# An antibody Fv against an archaeal thioredoxin family protein

The starting design was an antibody Fv modelled against a thioredoxin family protein from Archaea.

Target: MKDIKIKVVGPQNPCKRCKATKSVVEEAVHQHFTSAQQEHITITHVDVSAPETIEAYGLLDTPAVVINDTIVSEGEIPKTDYIKRKLLEFHE

Starting design: VH: EVQLQESGTELVKPGASVKISCKASGYTFTGHIVHWVKQRPEQGLEWIGYIDEQSGEAKYNEKFKVKATLTADQSSSTAYMQLNSLTSEDSAVYFCKRRDSKNPSVEYWGQGTTLTVSS VL: DIELTQSPSSLSASLGGKVTITCKASQDIHKIIGWYQHKPGKGPRLLIHYASSLMPGIPSRFRGSGSGRDYSFSISNLEGGDIATYYCLQPFDGSTFGGGTKLEIK

A model of the two together, with the target as the first chain:
């Protein structure tokens, strides 16, 4: 299985919407992937203001979700089903 | 060079609907997210929502959730915004925006579509 | 929602002069603020991000500063091409624009 790196982008001290977004991503991963597959999936919080984040993604509207360097949502909490469908695109 | 070409200026009557288009050309691998922004002279800029052009899924600013419907045609790289039940408050310039897929700090904006709702 | 209070709503200044625009957020946005220039007939252009960082190709006579809730944007050595409406934008939580500042050069 190909590695999937999920970044939940927000302020260093995450707001309620950023925490909610991370929970949505975690739920999508747990509902759809086996324990063995989940070993290939990482979920991290990334500081929107960090120099490396700005260099990579520019000025993101937070909360944002980035999967393998593709921005899949920004500015709103995504739906769990949407994240599941996006993860299938990267699984292959 | 990436370009976003919007549909032309629209003059419509109150109560009607209008569909504005935003066609991307240039890179074949532009990002999937297309944002829509409303501009009025005395109200400034307002974010309407975005659509994931690949999946067809949209997210809206709550203020626009009933007014606007976002759709996309992936095969033609064209995003659409339909505005319903038009009133004079909908008279504005409407922009689409995309991020560069290789350097998302670079933004591309359409030229704007002027909508005039008059009775 | 985070509100941005942008001041002033309009400015009139002379060629070669300097203007300053302020933007106050309803809460700490940790320098996560951009400044856009909008000229009639064109799309908005991002000039500054992260409070003070210039976008590529933007002249250094455009400057931004601030932290917390209080941010400033200035234009020095004003040129006729600077006639525009300027907006602050916070993308820290969602997306909110300031009310805009119309700049005229006399």
């Amino acid at each position: 299985m190909k590695d999937i790196k999920i970044k939940v982008v927000g302020p260093q001290n995450p707001c309620k919407r950023c925490k909610a977004t991370k929970s949505v991503v975690e739920e999508a991963v747990h509902q759809h992937f086996t324990s063995a597959q989940q070993e290939h999936i990482t979920i991290t919080h990334v500081d929107v203001s960090a120099p490396e984040t700005i260099e990579a993604y520019g000025l993101l509207d937070t909360p944002a979700v980035v999967i393998n360097d593709t921005i899949v949502s920004e500015g709103e909490i995504p739906k769990t089903d949407y994240i599941k469908r996006k993860l299938l695109e990267f699984h292959e | 060079e990436v370009q976003l070409q919007e549909s032309g200026t629209e003059l419509v009557k109150p109560g009607a609907s209008v569909k504005i288009s935003c066609k991307a050309s240039g890179y074949t691998f532009t990002g999937h997210i297309v944002h829509w922004v409303k501009q009025r002279p005395e109200q400034g800029l307002e974010w309407i929502g975005y659509i994931d052009e690949q999946s067809g899924e949209a997210k809206y600013n709550e203020k626009f959730k009933v007014k606007a419907t976002l759709t996309a045609d992936q095969s033609s790289s064209t995003a659409y915004m339909q505005l319903n039940s038009l009133t004079s408050e909908d008279s504005a310039v409407y922009f689409c925006k995309r991020r560069d897929s290789k350097n998302p700090s670079v933004e591309y904006w359409g030229q704007g579509t002027t909508l005039t709702v008059s009775s | 929602d985070i509100e941005l209070t942008q001041s002033p709503s309009s400015l009139s200044a002379s060629l070669g002069g300097k203007v300053t625009i302020t933007c106050k957020a309803s809460q700490d946005i940790h320098k996560i603020i951009g400044w856009y220039q909008h000229k009639p007939g064109k799309g908005p252009r991002l000039l500054i991000h992260y409070a003070s960082s210039l976008m590529p190709g933007i002249p250094s006579r455009f400057r931004g500063s601030g932290s917390g809730r209080d941010y400033s944007f200035s234009i020095s050595n004003l040129e006729g091409g600077d006639i525009a409406t300027y907006y602050c934008l916070q993308p820290f939580d969602g997306s909110t624009f300031g009310g805009g500042t119309k700049l005229e050069i006399k």

Numbering is sequential along each chain. Binder residues carry H: (heavy) or L: (light), and target residues have no prefix. All structures and binding effects here came from computation rather than experiment.

CDR-H2 lay against a target helix, with salt bridges to Arg85 and Lys86. CDR-H3 reached Glu74 on a strand and Leu59 and Leu60 in a loop. CDR-L3 followed that loop, hydrogen-bonding to Thr62, and paired with Arg17. This design was the first lead.

## H:S55N and H:S105T

H:Ser55 in CDR-H2 grazed Tyr82, and H:Ser105 in CDR-H3 grazed Tyr57 and Gly58. With both mutations in the sequence, predicted affinity was far lower. No reliable pose emerged, and the faint original contacts did not explain the loss.

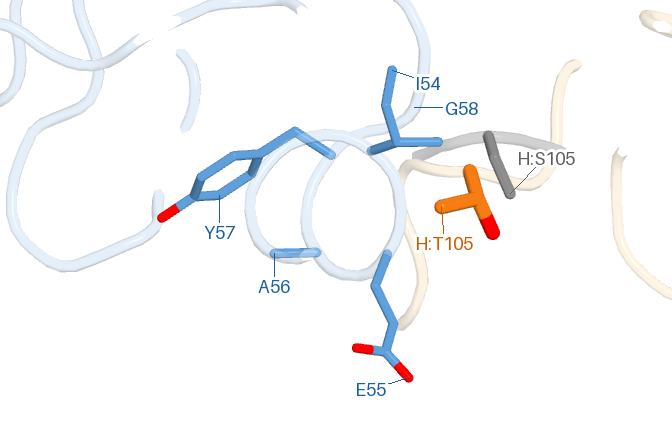
H:S105T near Ile54 to Gly58, with the old side chain gray, the new one orange and target residues blue. These views use one predicted model apiece and draw its polar contacts as dashes; the discussion ignores those that don't recur across predictions.

## H:E57Q and H:S105D

H:Glu57 in CDR-H2 rested on Tyr82 and formed a salt bridge with Arg85, while H:Ser105 lay near Tyr57. Simulations predicted that this variant would bind far less favorably than the current lead. Its placement was uncertain. Neutral glutamine cannot keep the salt bridge, but the aspartate may also have contributed.

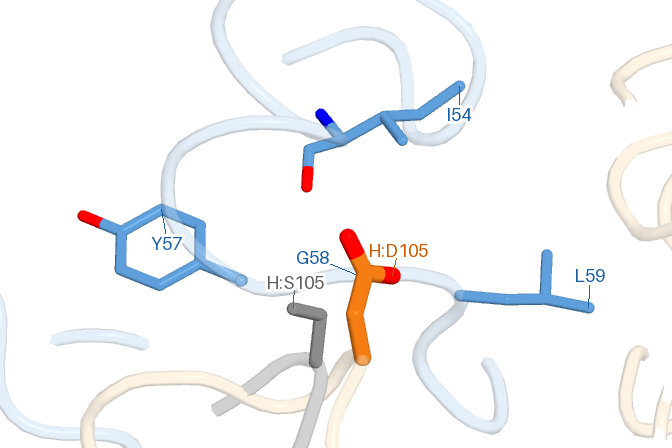
H:S105D beside Ile54, Tyr57, Gly58 and Leu59.

## L:D93S

L:Asp93 in CDR-L3 lay against Arg17 and paired with its charge. The mutation produced weaker predicted binding. Serine only brushed Arg17 and Thr62, suggesting that a small, neutral side chain engaged the arginine poorly.

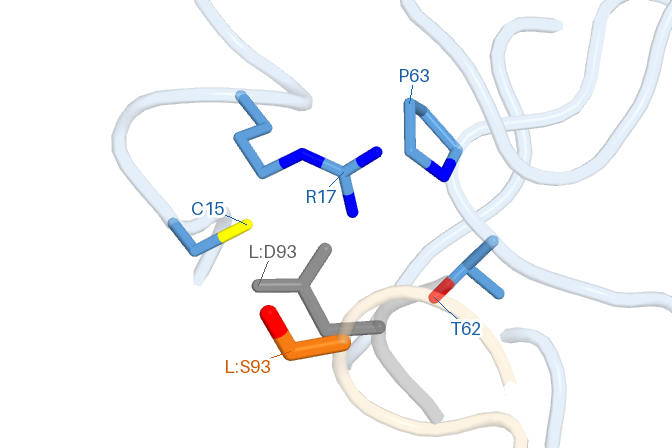
L:D93S with Cys15, Arg17, Thr62 and Pro63.

## L:G34M

L:Gly34 in CDR-L1 had marginal contact with Leu59. Once methionine was in place, computed affinity was lower. The complex could not be modelled with confidence, perhaps because there was no room for a long side chain.

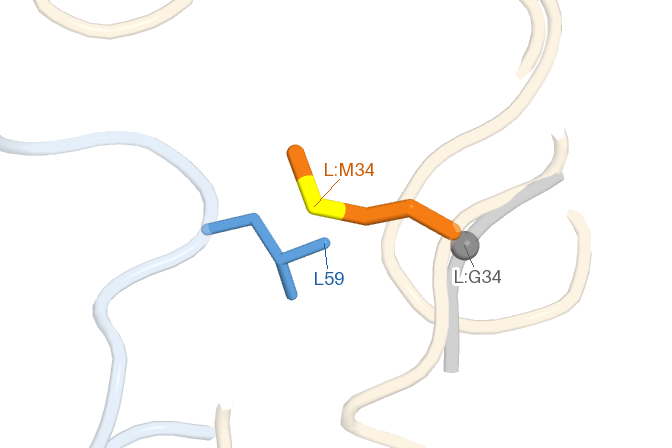
L:G34M near Leu59, with the variant laid onto the earlier pose.

## H:H32F and H:D52G

H:His32 in CDR-H1 skimmed Lys86. H:Asp52 in CDR-H2 sat against Tyr82, hydrogen-bonded to it and formed a salt bridge with Lys86. The variant was predicted to bind less favorably than the current lead and had no dependable pose. Losing the carboxylate was a plausible cause, though the mutations were not separated.

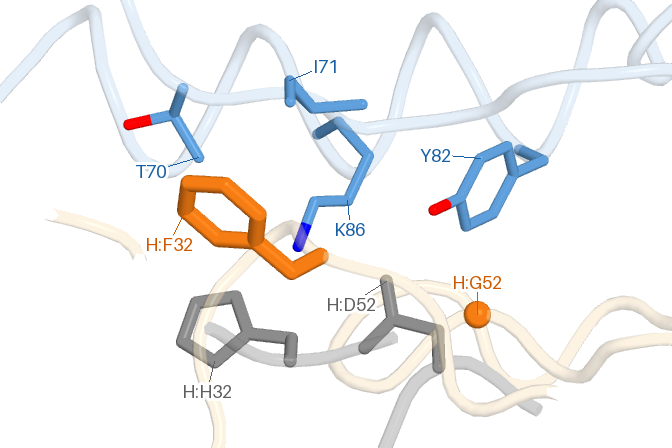
H:H32F and H:D52G laid onto the earlier pose, with Thr70, Ile71, Tyr82 and Lys86.

## H:S55K and H:S105D

H:Ser55 and H:Ser105 sat at the fringe, near Tyr82 and Tyr57 respectively. Together, these mutations left predicted binding about the same, and the lead was kept. The pose, however, differed. H:Lys55 found no steady partner, while H:Asp105 met Cys15 and Lys16 and hydrogen-bonded to the backbone of Lys16 and Arg17. The result therefore said little about aspartate in the original pose.

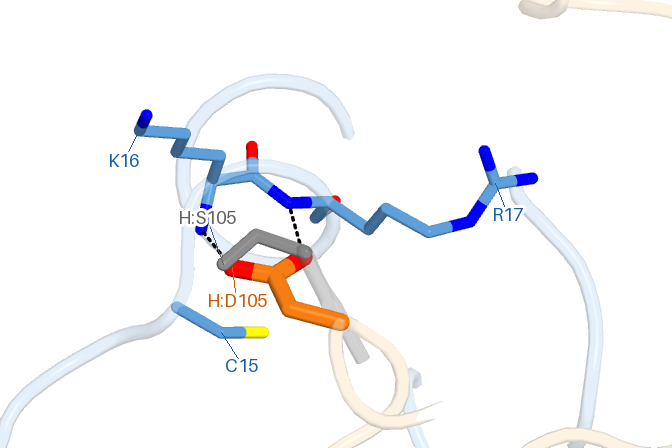
H:S105D near Cys15, Lys16 and Arg17, with the old binder laid onto the new pose.

## H:R99N

H:Arg99 in CDR-H3 hydrogen-bonded to the Leu59 backbone, leaned on Leu60 and formed a salt bridge with Glu74. With asparagine there, predicted affinity fell. H:Asn99 made no lasting contact. H:Tyr50 shifted from Ser73 to Glu74 and Glu76, while H:His35 lost Glu74 and H:Lys59 lost Ile77. Spanning loop and strand probably required arginine's length and charge.

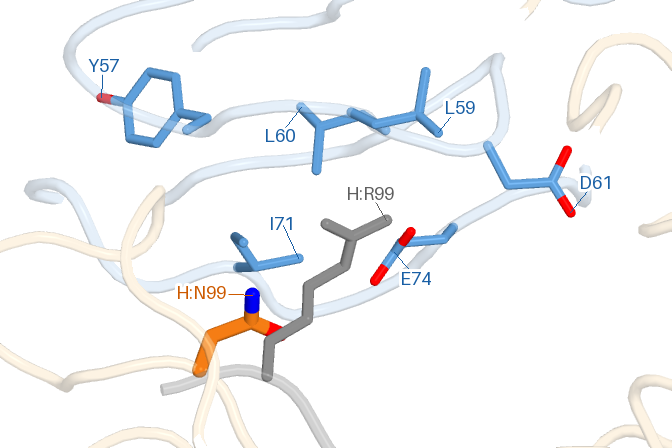
H:R99N among Tyr57, Leu59, Leu60, Asp61, Ile71 and Glu74.

## H:I33V and L:S95I

H:Ile33 in CDR-H1 lightly touched Ile71, Val72 and Tyr82, and L:Ser95 in CDR-L3 grazed Asp61. In simulations, the variant was predicted to bind far less favorably than the current lead, without a convincing pose. Either a shorter side chain against the strand or a hydrophobic one beside Asp61 could have been responsible.

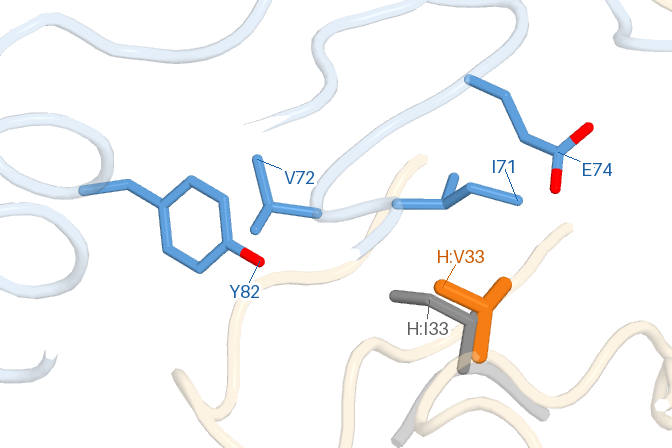
H:I33V laid onto the earlier pose, with Ile71, Val72, Glu74 and Tyr82.

## L:F92Y and L:D93E

In CDR-L3, L:Phe92 rested on Pro11 and hydrogen-bonded to Thr62 through its backbone, and L:Asp93 paired with Arg17. The mutations produced essentially unaltered predicted binding, so the lead stayed. Tyrosine preserved both contacts, while glutamate lay against Arg17 without the salt bridge. L:Tyr50 gained Ile54, but hydrogen bonds to Lys86, Ile77 and Thr62 were lost elsewhere. Glutamate's retained charge and packing may have made it tolerable.

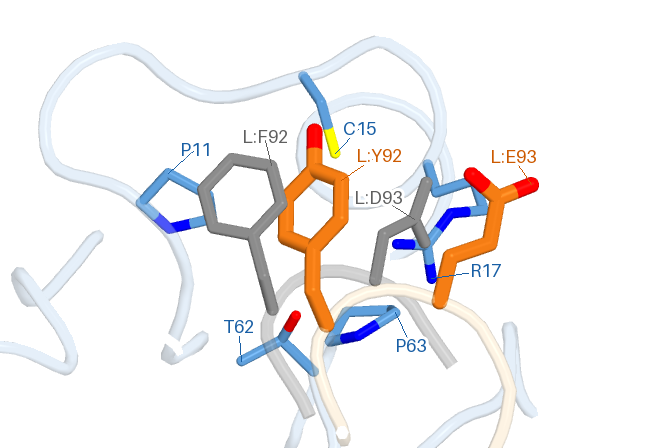
L:F92Y and L:D93E with Pro11, Cys15, Arg17, Thr62 and Pro63.

## H:S105P and L:F92Y

H:Ser105 only skirted Tyr57 and Gly58, while L:Phe92 contacted Pro11 and Thr62. Once both mutations were in, predicted affinity was higher, and both were carried forward.

H:Pro105 settled against Glu55 and Tyr57, and L:Tyr92 kept the old contacts. H:Arg99 gained packing against Ile71 and Glu74, and H:Ser101 against Tyr57, while H:Pro104 left Tyr57 and Ile71. Proline restricts the backbone and may have reshaped CDR-H3 favorably, but neither mutation was tested alone.

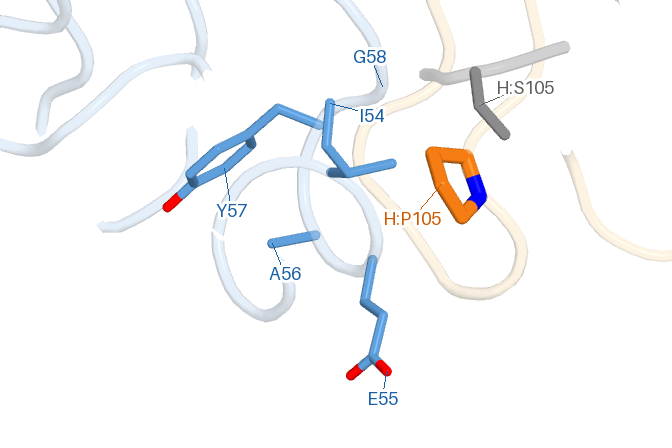
H:S105P beside the target stretch from Ile54 to Gly58.

## L:D93G

L:Asp93 still formed its salt bridge with Arg17 in the new lead. The glycine variant was computed to bind far less favorably and could not be placed reliably. Like serine, glycine removed the charge, and it may also have loosened the loop that held Thr62.

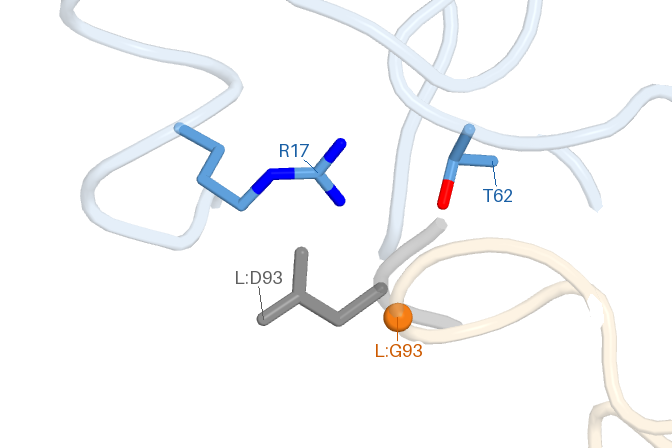
L:D93G with Arg17 and Thr62.

## L:P91R

L:Pro91 in CDR-L3 nestled against Leu59, with its backbone hydrogen-bonded to Thr62. Arginine produced much weaker predicted binding and no trustworthy pose. A long, charged side chain probably fitted poorly beside the leucine, and proline may have been holding the backbone in position.

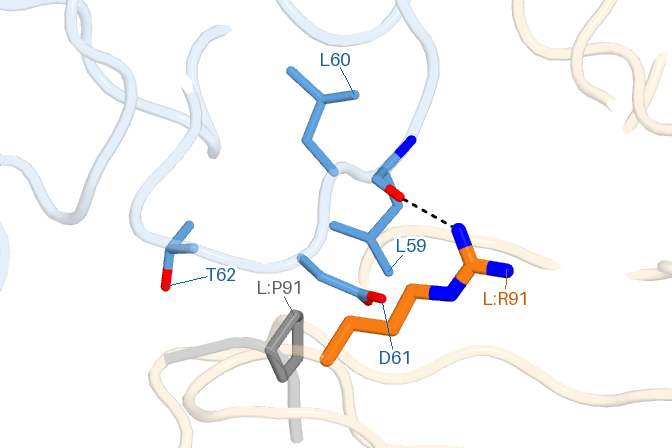
L:P91R against Leu59, Leu60, Asp61 and Thr62.

## H:E107W

H:Glu107 in CDR-H3 made only glancing contact with Leu59. With tryptophan in the sequence, computed affinity was far lower. The pose was unresolved, and so slight an original contact did not explain the drop, although the bulky ring may have disturbed the loop.

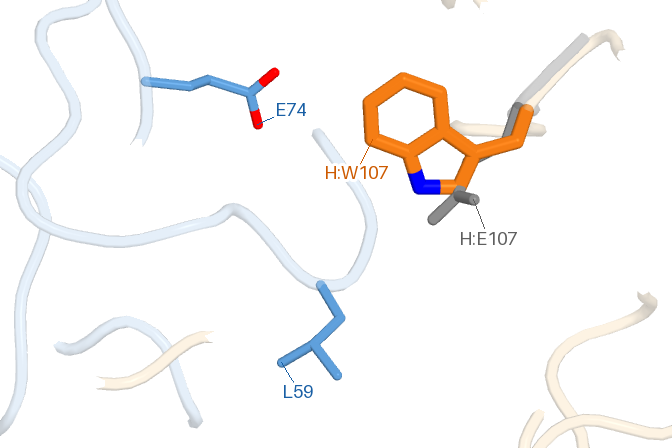
H:E107W near Leu59 and Glu74.

## H:I33E

In the current lead, H:Ile33 packed against Val72. Simulations predicted far less favorable binding for the glutamate variant, with no well-defined pose. A carboxylate probably suited neither this hydrophobic contact nor the nearby Glu74.

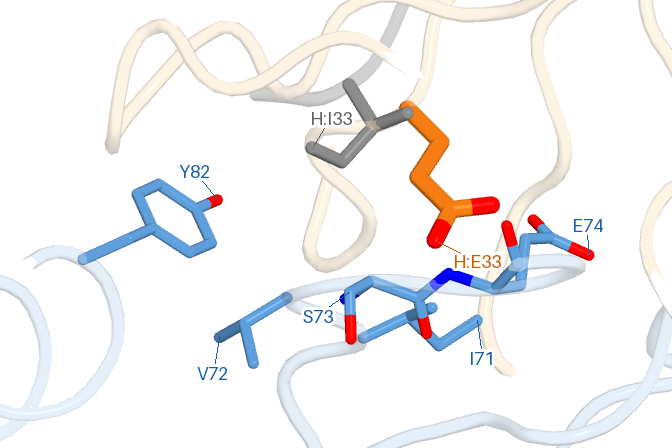
H:I33E laid onto the earlier pose, with Ile71 to Glu74 and Tyr82.

## H:T30G

H:Thr30 in CDR-H1 just reached Thr70. The mutation produced tighter predicted binding and joined the lead. Glycine itself had no steady target contact. Elsewhere, H:Tyr50 gained a hydrogen bond to Ser73, and H:Gln54 traded its hydrogen bond to Lys86 for packing against Glu89. The benefit seemed indirect, perhaps arising from greater backbone freedom.

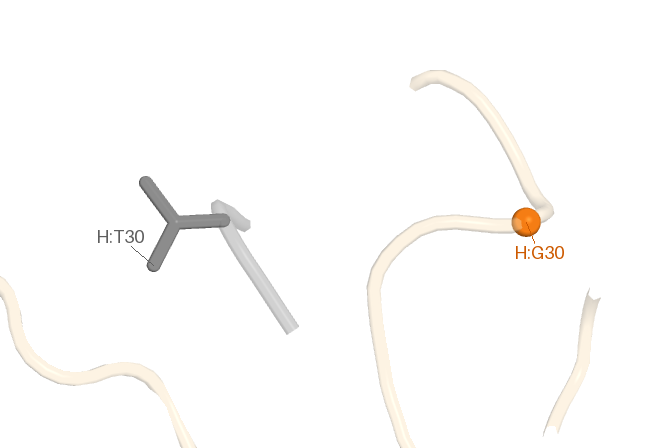
H:T30G, with the old binder laid onto the new pose and no target residue close enough to draw.

## L:S95R

By now, L:Ser95 lay against Asp61 and hydrogen-bonded to it. Once arginine replaced it, predicted affinity rose, and the variant became the lead.

L:Arg95 formed salt bridges with Asp61 and Glu76, packed against Asp61 and Gly75, and hydrogen-bonded to the Glu74 backbone. H:Tyr50 gained packing against Glu74 and Glu76, and H:Arg99 a hydrogen bond to the Tyr57 backbone, while H:Pro105 lost contact with Glu55, Ala56 and Tyr57. A long, positive side chain likely suited this acidic patch because it could reach both carboxylates, as neither serine nor isoleucine could.

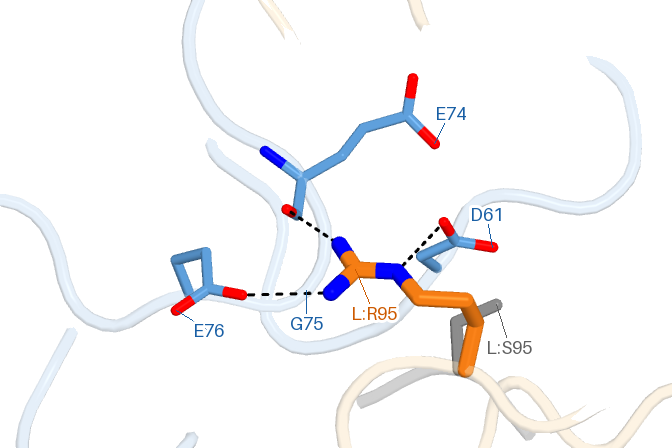
L:S95R among Asp61, Glu74, Gly75 and Glu76.

## The resulting design

The best design carried H:T30G, H:S105P, L:F92Y and L:S95R. It was predicted to bind far better than the start, and its interface was modelled with confidence.

Final design: VH: EVQLQESGTELVKPGASVKISCKASGYTFGGHIVHWVKQRPEQGLEWIGYIDEQSGEAKYNEKFKVKATLTADQSSSTAYMQLNSLTSEDSAVYFCKRRDSKNPPVEYWGQGTTLTVSS VL: DIELTQSPSSLSASLGGKVTITCKASQDIHKIIGWYQHKPGKGPRLLIHYASSLMPGIPSRFRGSGSGRDYSFSISNLEGGDIATYYCLQPYDGRTFGGGTKLEIK

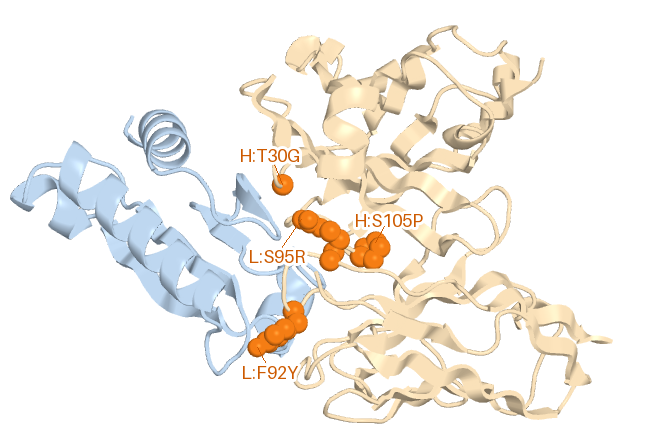
The whole final complex, with the target pale blue, the binder pale orange and side chains that differ from the start as orange spheres.

## What this target wants from a binder

The predictions favored long, positive side chains at the acidic patch of Asp61, Glu74 and Glu76, supplied by H:Arg99 and L:Arg95. They favored an acid at L:93, facing Arg17. H:Asp52 and H:Glu57 similarly matched Lys86 and Arg85, though they were changed only in double mutants.

Between these charged sites, the models favored hydrophobic H:Ile33 against the Ile71 to Ser73 strand and compact L:Pro91 against Leu59. Either phenylalanine or tyrosine at L:92 covered Pro11, while the CDR-L3 backbone held Thr62. Glycine at H:30 was favored, as was proline at H:105 when paired with L:Tyr92.

The predictions argued against removing the charge at H:99 or L:93, introducing charge at H:33 or L:91, and adding bulk at L:34 or H:107, where faint contact did not mean freedom to mutate.